Mutating a nanobody against a bacterial fructose-bisphosphate aldolase

The target is fructose-bisphosphate aldolase, or possibly one domain of it, from a Pseudomonadota bacterium: MTTLDLENGRLTDDSVETLRQHTDMLACQCPGKLLEILDSIRSFTDYSNSCIVQYPADAQTHVWLRTAAQNLDKLLCGTVMQLARMEGFVDDNNQLIPRAK

The starting nanobody, numbered sequentially along its chain, is: QVQLVESGGGLVQAGDSLRLSCAASGRILRRYYDGWFRQALGKEREFVAVIITSIGFTYYTDSVKGRFTISRDNAKNTVYLQMNSLKPEDTAVYYCARLSLMDNDEFYLPEEYNYWGQGTQVTVSS

The two are predicted to dock like this:
């Protein structure tokens, strides 16, 4: 039984990959679409990290943008996890429920 | 769990080139920072180069800019450090490292990295 882990309200990258592998087997594409949005948010966070180092005169602005992206990340992770529970493939303990078929 | 193994070190003459490889094994993720650090005898481990795999951003310490190139082969899960125009000052043990933590802009600090290889010696003679 695989448990999905969150740190500061955000799914770990390992848990995102685990969840993506499970959502690829689902008929409903909504969880997969949300994970695509999450990928974009995290890519922006990585870009912001590079900008903080590359453009130190504007670092404060990029730190603010990174914080905004982190808040979007938390909201989306909460949405994904709630959808997963509503669809029945994650339980109340954040454990993936294997598809028997 | 990631294991990193460096290779490609050796003894070369000033002006020569070497390519270091760092093969990673274990769980493959989409987002991480792969870095090269080096430690000369009697010195602290210092940052050399990093690649942010999700966006392809590369960054180098000033002393190697224009001479060293970090790159990655995703199919082989391997990161490379191409070292051109080597100088005696480049003599060191070179380490690859991986940082998997989110929200980290301090990728030039060795203490931030979660996984380390065992190192490969590069010696550049005059």
């Amino acid at each position: 039984m695989t448990t999905l882990d969150l740190e500061n309200g955000r799914l770990t990258d390992d848990s995102v990959e685990t969840l993506r592998q499970h959502t690829d087997m689902l008929a409903c594409q909504c969880p997969g679409k949300l994970l695509e949005i999450l990928d974009s948010i995290r890519s922006f966070t990585d870009y912001s990290n590079s900008c903080i180092v590359q453009y130190p005169a504007d670092a404060q602005t990029h730190v603010w943008l990174r914080t905004a992206a982190q808040n979007l990340d938390k909201l989306l992770c909460g949405t994904v996890m709630q959808l997963a529970r509503m669809e029945g493939f994650v339980d109340d303990n954040n454990q993936l429920i294997p598809r028997a078929k | 769990q990631v294991q990193l193994v460096e290779s490609g070190g050796g003894l070369v003459q000033a002006g020569d080139s070497l390519r270091l490889s760092c093969a990673a094994s274990g769980r493959i993720l989409r987002r991480y920072y792969d870095g090269w650090f080096r430690q000369a005898l009697g010195k602290e481990r210092e940052f050399v180069a990093v690649i942010i795999t999700s966006i392809g951003f590369t960054y180098y310490t000033d002393s190697v800019k224009g001479r060293f190139t970090i790159s990655r082969d995703n199919a082989k899960n391997t990161v490379y450090l191409q070292m051109n125009s080597l100088k005696p000052e480049d003599t060191a043990v070179y380490y690859c490292a991986r940082l998997s933590l989110m929200d980290n802009d301090e990728f030039y600090l060795p203490e931030e990295y979660n996984y380390w290889g065992q190192g490969t010696q590069v010696t550049v003679s005059s």

All structures and binding effects described here are predicted by computation, not measured.

1. Q: Is predicted binding gained or reduced with L101N+N104T? A: Gained, and this candidate becomes the template, the best design so far, on which further mutations are made. In CDR3, Asn104 only grazes target Asn49, whereas Thr104 makes a backbone hydrogen bond to it. Neither Leu101 nor Asn101 holds a steady contact. The new bond may help, but the two mutations' effects cannot be separated.

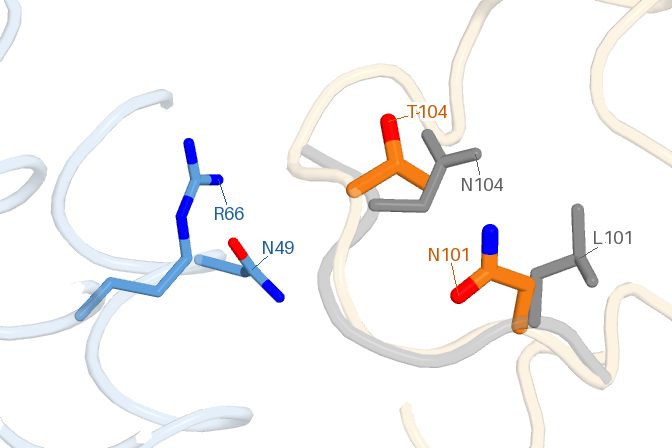
N104T and L101N, with old side chains in gray, new ones in orange, and target Asn49 and Arg66 in blue. Here and below, any dashes link polar atoms that lie close in one sampled model; the discussion ignores those that don't recur across predictions.

2. Q: Does L29I+F107H weaken or strengthen modelled binding? A: It weakens it greatly, so the template stays. Binder Leu29 rests against target Asp13 and Asp14, and binder Phe107 against target Val53. The candidate cannot be placed reliably on the target. Polar histidine may suit valine poorly, though either mutation could be responsible.

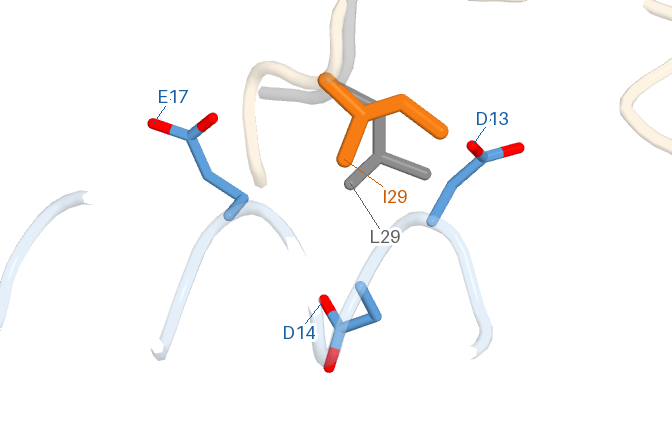
L29I with target Asp13, Asp14 and Glu17.

3. Q: Is the I55Y version expected to bind better than the template? A: No, it is predicted to be poorer and is dropped. In CDR2, Ile55 lies against target Asp46 and Tyr47, while tyrosine keeps only the Tyr47 contact. A large ring probably fits this helix surface less well than a compact, branched side chain.

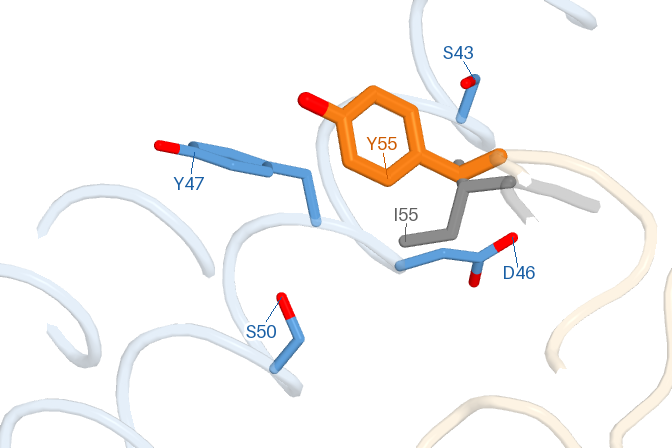
I55Y with target Ser43, Asp46, Tyr47 and Ser50.

4. Q: What happens to binding when the binder carries R27E? A: Predicted binding deteriorates, and Arg27 stays. This CDR1 arginine lies against target Asp14, forms a salt bridge with it, and hydrogen-bonds to its backbone and to target Thr18. Glutamate holds none of these contacts, plausibly because it is shorter and repelled by the acidic patch.

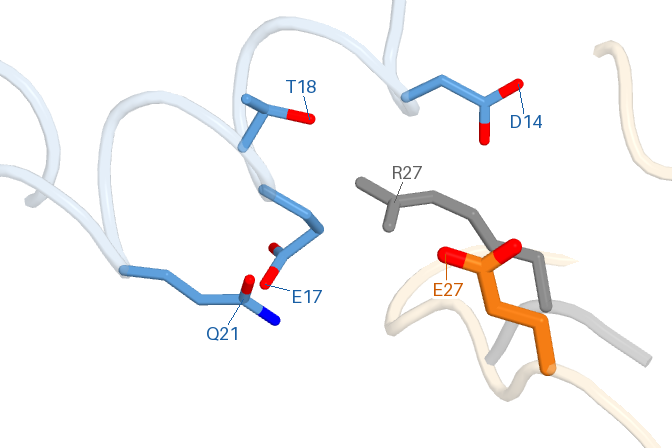
R27E with target Asp14, Glu17, Thr18 and Gln21.

5. Q: Hypothetically, would R30K+F57M make binding worse or better? A: Neither, by prediction, so the template stands. Lys30 keeps arginine's salt bridge to target Glu17 but loses the one to Asp39, and no longer crowds the target's like-charged Arg20. Binder position 57 shifts from target Ser50 and Gln54 to Tyr47. Elsewhere, binder Tyr59 and Tyr108 gain packing while Arg27 and Tyr33 lose hydrogen bonds, so the changes may cancel.

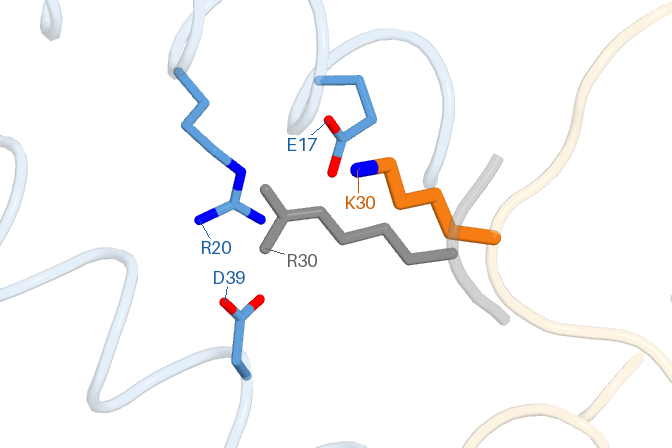
R30K with target Glu17, Arg20 and Asp39.

6. Q: Is computed binding gained or reduced with F57Y? A: Neither; it is unchanged, and Phe57 remains. The tyrosine leaves target Ser50 and Gln54 for Tyr47, while binder Tyr59 settles against Gln54. This looks like an even exchange of packing.

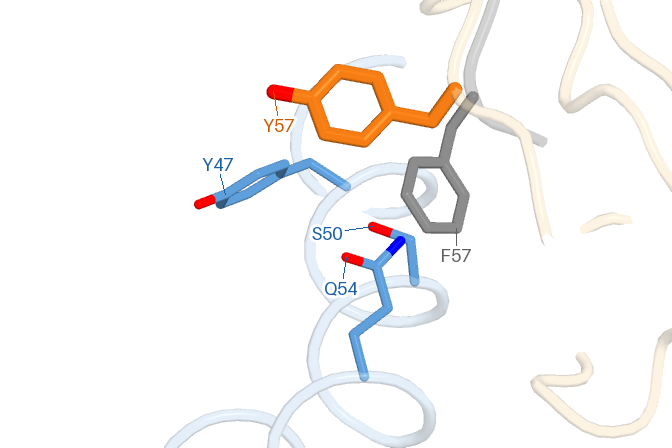
F57Y with target Tyr47, Ser50 and Gln54.

7. Q: Does I55E+D103N weaken or strengthen predicted binding? A: It weakens it sharply, and neither mutation is kept. Glu55 still touches target Tyr47 and hydrogen-bonds to Ser43, but loses isoleucine's contact with Asp46. Asn103 reduces a salt bridge with target Arg10 to a hydrogen bond and gives up bonds to target Arg66 and Gln70. Adding an acid near an aspartate and removing one beside an arginine could both be costly.

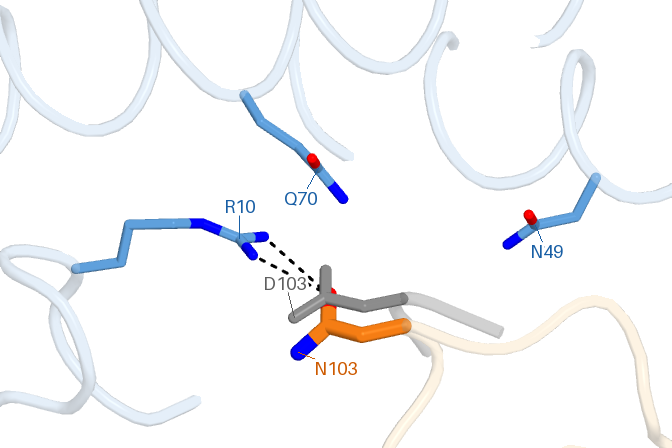
D103N with target Arg10, Asn49 and Gln70.

8. Q: Is the I55F+F57L version a better binder than the template? A: No, it is predicted to be far poorer and is discarded. In the template, these CDR2 positions cover target Asp46, Tyr47, Ser50 and Gln54. The candidate has no dependable bound structure to compare. A ring at 55 may again fit badly, but F57L could contribute.

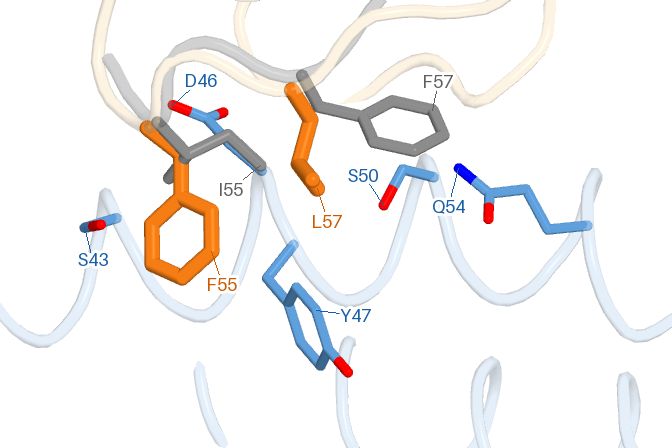
I55F and F57L with target Ser43, Asp46, Tyr47, Ser50 and Gln54.

9. Q: What happens to binding when the binder carries F107E? A: Modelled binding deteriorates severely, so Phe107 stays. Its ring covers target Val53, and with glutamate no trustworthy binding arrangement emerges. A charged group is probably a poor replacement at this hydrophobic contact.

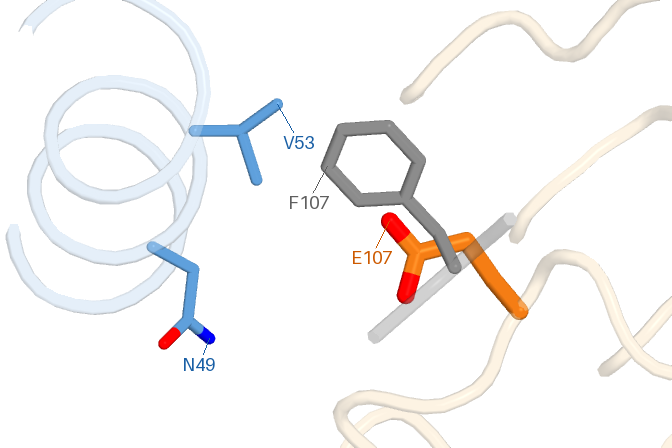
F107E with target Asn49 and Val53.

10. Q: Would T104H+F107Y make binding worse or better? A: Much worse, by prediction, and the template is retained. His104 loses the backbone hydrogen bond to target Asn49, and Tyr107 only skims target Val53. Binder Tyr33 and Asp105 also lose contacts with Asn49, while binder Tyr59 trades Val53 for a hydrogen bond to target Gln54. The grip on this helix appears to loosen, through either mutation or both.

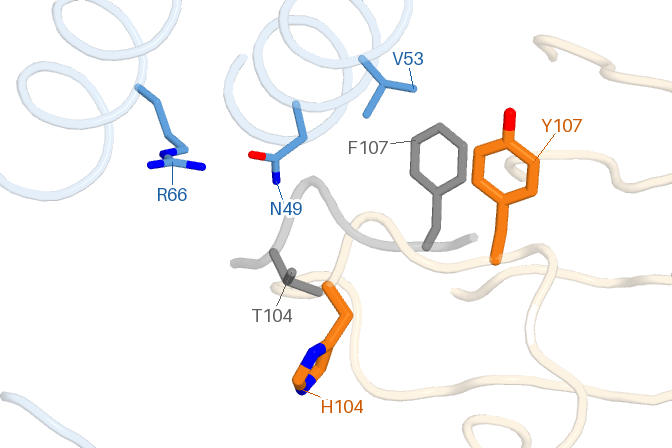
F107Y and T104H with target Asn49, Val53 and Arg66.

11. Q: Is predicted binding gained or reduced with L29S+T53S? A: Gained, making this the new template. Ser29 touches target Asp13 and Asp14 as leucine did, and binder position 53 has no lasting contact before or after. Binder Tyr33 now leans on and hydrogen-bonds to target Asp46, and binder Arg31 is no longer close to target Arg42, though binder Arg27 loses its bond to the Asp14 backbone. The benefit may be indirect and cannot be assigned to either serine.

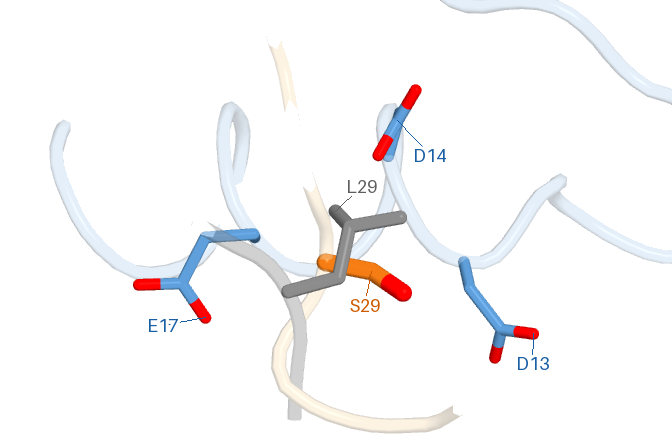
L29S with target Asp13, Asp14 and Glu17.

12. Q: Does S29R+R30D weaken or strengthen computed binding? A: It weakens it, and the pair is set aside. Arg29 gains a salt bridge to target Asp13 but leaves Asp14, while Asp30 loses the bridge to target Glu17. Binder Tyr33 and Ile52 also let go of target Asp46. These losses seem to outweigh the new charge pair.

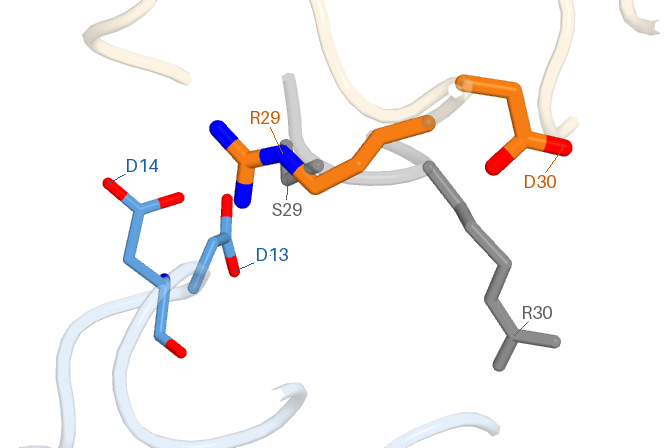
S29R and R30D with target Asp13 and Asp14, the old binder overlaid on the new pose.

13. Q: Does F57Y make a better binder of the current template? A: No, a poorer one is predicted, so Phe57 stays. Tyrosine again moves from target Ser50 and Gln54 to Tyr47. This time binder Tyr33 and Ile52 lose target Asp46, binder Met102 meets it instead, and binder Arg31 nears target Arg42. Undoing the recently gained Tyr33 contacts may explain why a once neutral mutation now hurts.

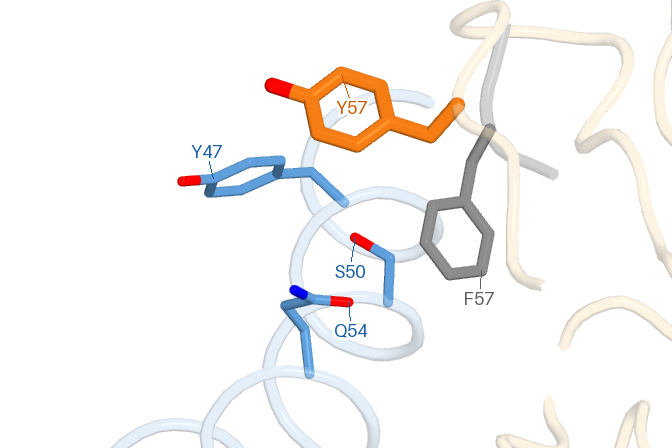
F57Y with target Tyr47, Ser50 and Gln54.

14. Q: What happens to binding when the binder carries M102G? A: Predicted binding improves greatly, and this becomes the template. Met102, which lay against target Arg10 and Arg42 at the start, by now only brushes target Asp13, as does glycine. Neighboring binder Asn101 gains packing against target Thr12, although binder Arg31 approaches the like-charged Arg42. Less bulk and more backbone freedom may let CDR3 settle better, but the contacts alone hardly explain so large a gain.

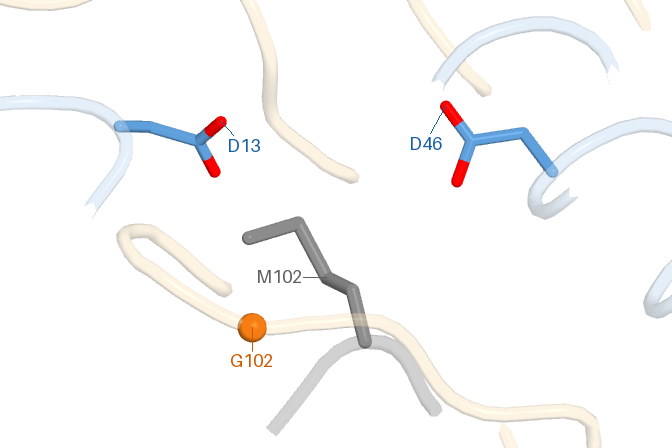
M102G with target Asp13 and Asp46.

15. Q: Hypothetically, would S29G make binding worse or better? A: Neither, in the model, and Ser29 is kept. Glycine gives up serine's contact with target Asp13, and binder Asn101 slips off target Thr12. Neither contact therefore seems essential.

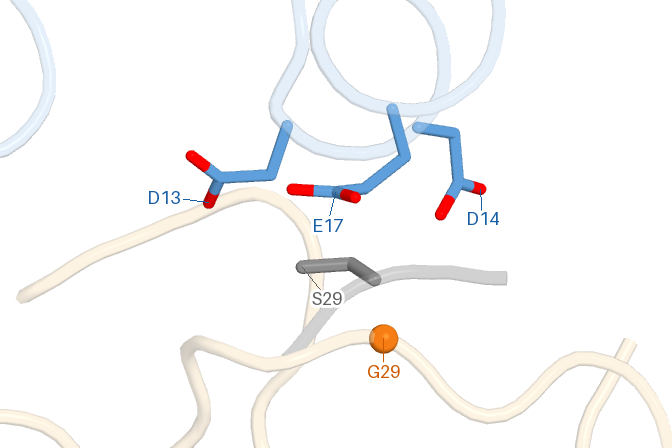
S29G with target Asp13, Asp14 and Glu17.

16. Q: Is expected binding gained or reduced with Y33R+T104F? A: Greatly reduced, so the template stands. Arg33 forms a salt bridge with target Asp46, replacing tyrosine's packing there and its hydrogen bonds to Asp46 and Asn49. Phe104 keeps the backbone bond to target Asn49 and adds packing. Binder Gly102 and Asp103 gain contacts, but Ser29 and Asn101 lose packing, and Ser54 loses its bond to target Asp46. Disrupted hydrogen bonding is a plausible cause, though neither mutation is tested alone.

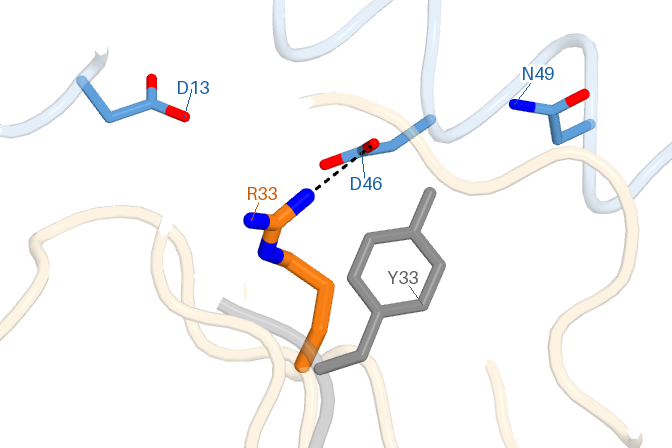
Y33R with target Asp13, Asp46 and Asn49.

17. Q: Does I52D weaken or strengthen predicted binding? A: It weakens it drastically and is dropped. Binder Ile52 sits against target Asp46, and the candidate yields no credible placement. Aspartate would probably remove that packing and set two negative charges side by side.

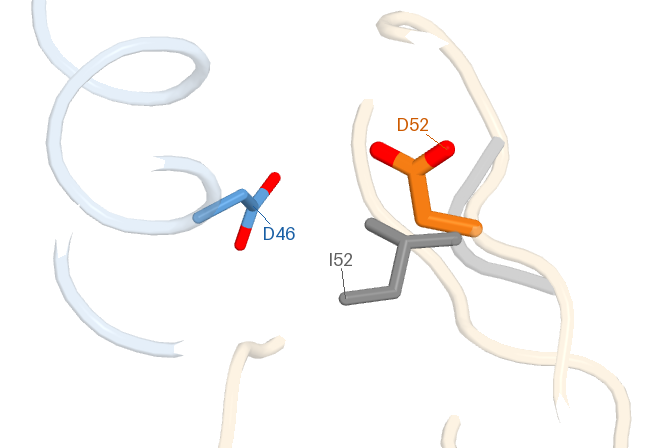
I52D with target Asp46, the candidate overlaid on the earlier design's pose.

18. Q: Is the I52L+F57Y version a better binder than the template? A: No, they are predicted to be on par, and the template stays. Leu52 meets target Asp46 as isoleucine does. Tyr57 stays on target Ser50 and swaps packing against Gln54 for a hydrogen bond. Both conservative mutations keep their partners, which fits the level result.

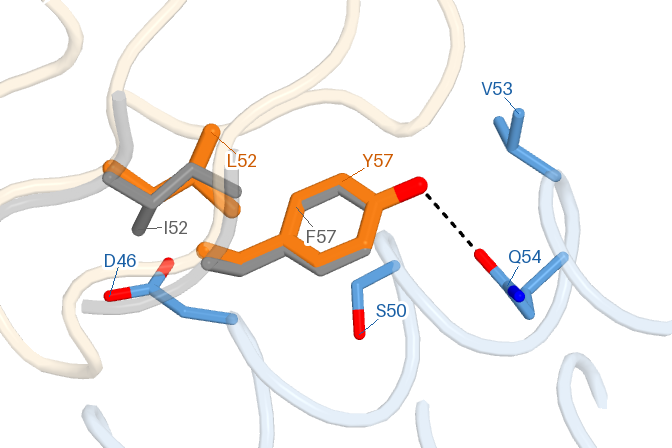
F57Y and I52L with target Asp46, Ser50, Val53 and Gln54.

19. Q: What happens to binding when this template carries F57Y alone? A: Computed binding stays level, and Phe57 is retained. Tyr57 again rests on target Ser50 and hydrogen-bonds to Gln54. The bond apparently does about as much as the packing it replaces.

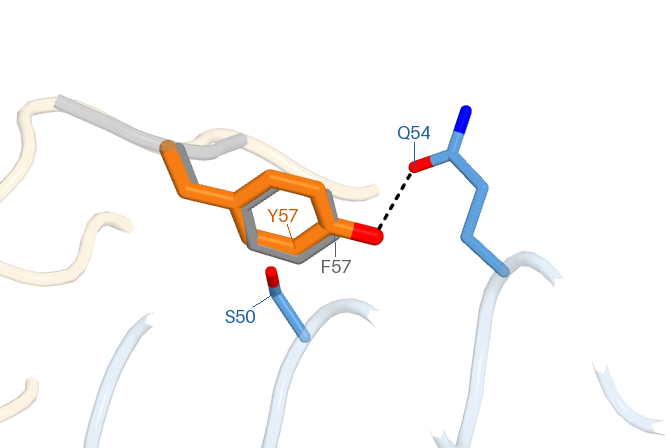
F57Y with target Ser50 and Gln54.

The best design overall carries L29S+T53S+L101N+M102G+N104T and is predicted to bind far better than the start, with a confidently modelled interface: QVQLVESGGGLVQAGDSLRLSCAASGRISRRYYDGWFRQALGKEREFVAVIISSIGFTYYTDSVKGRFTISRDNAKNTVYLQMNSLKPEDTAVYYCARLSNGDTDEFYLPEEYNYWGQGTQVTVSS

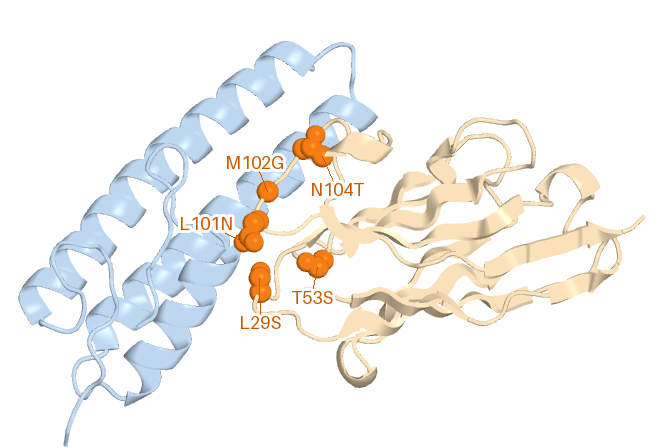
The final complex, with the target in pale blue, the binder in pale orange, and side chains that differ from the start as orange spheres.

The predictions favor a binder that follows the target helix from Ser43 to Gln54. Binder Arg31, Tyr33, Ile52, Ser54 and Ile55 surround target Asp46, supplying a salt bridge, hydroxyl hydrogen bonds and aliphatic packing. Binder Phe107 and Tyr59 cover target Val53 with aromatic rings, while binder Tyr33, Thr104 and Asp105 hydrogen-bond to target Asn49. Acidic binder residues Asp103 and Asp105 pair with target Arg10 and Arg66, respectively. Glycine at binder position 102 gives the clearest single gain, and its neighbor Asn101 ends up against target Thr12, Asp13 and Asp14.

The predictions leave some freedom in the binder: serine or glycine at 29, isoleucine or leucine at 52, and phenylalanine or, depending on the template, tyrosine at 57. They disfavor acids at 27, 52 and 107, and tyrosine at 55. Every other candidate replacing Ile55, Phe107, Tyr33, Asp103 or Thr104 also fares poorly, although paired mutations leave the blame uncertain. Above all, they favor preserving the fit around target Asp46, Asn49 and Val53 over adding a salt bridge that disturbs it.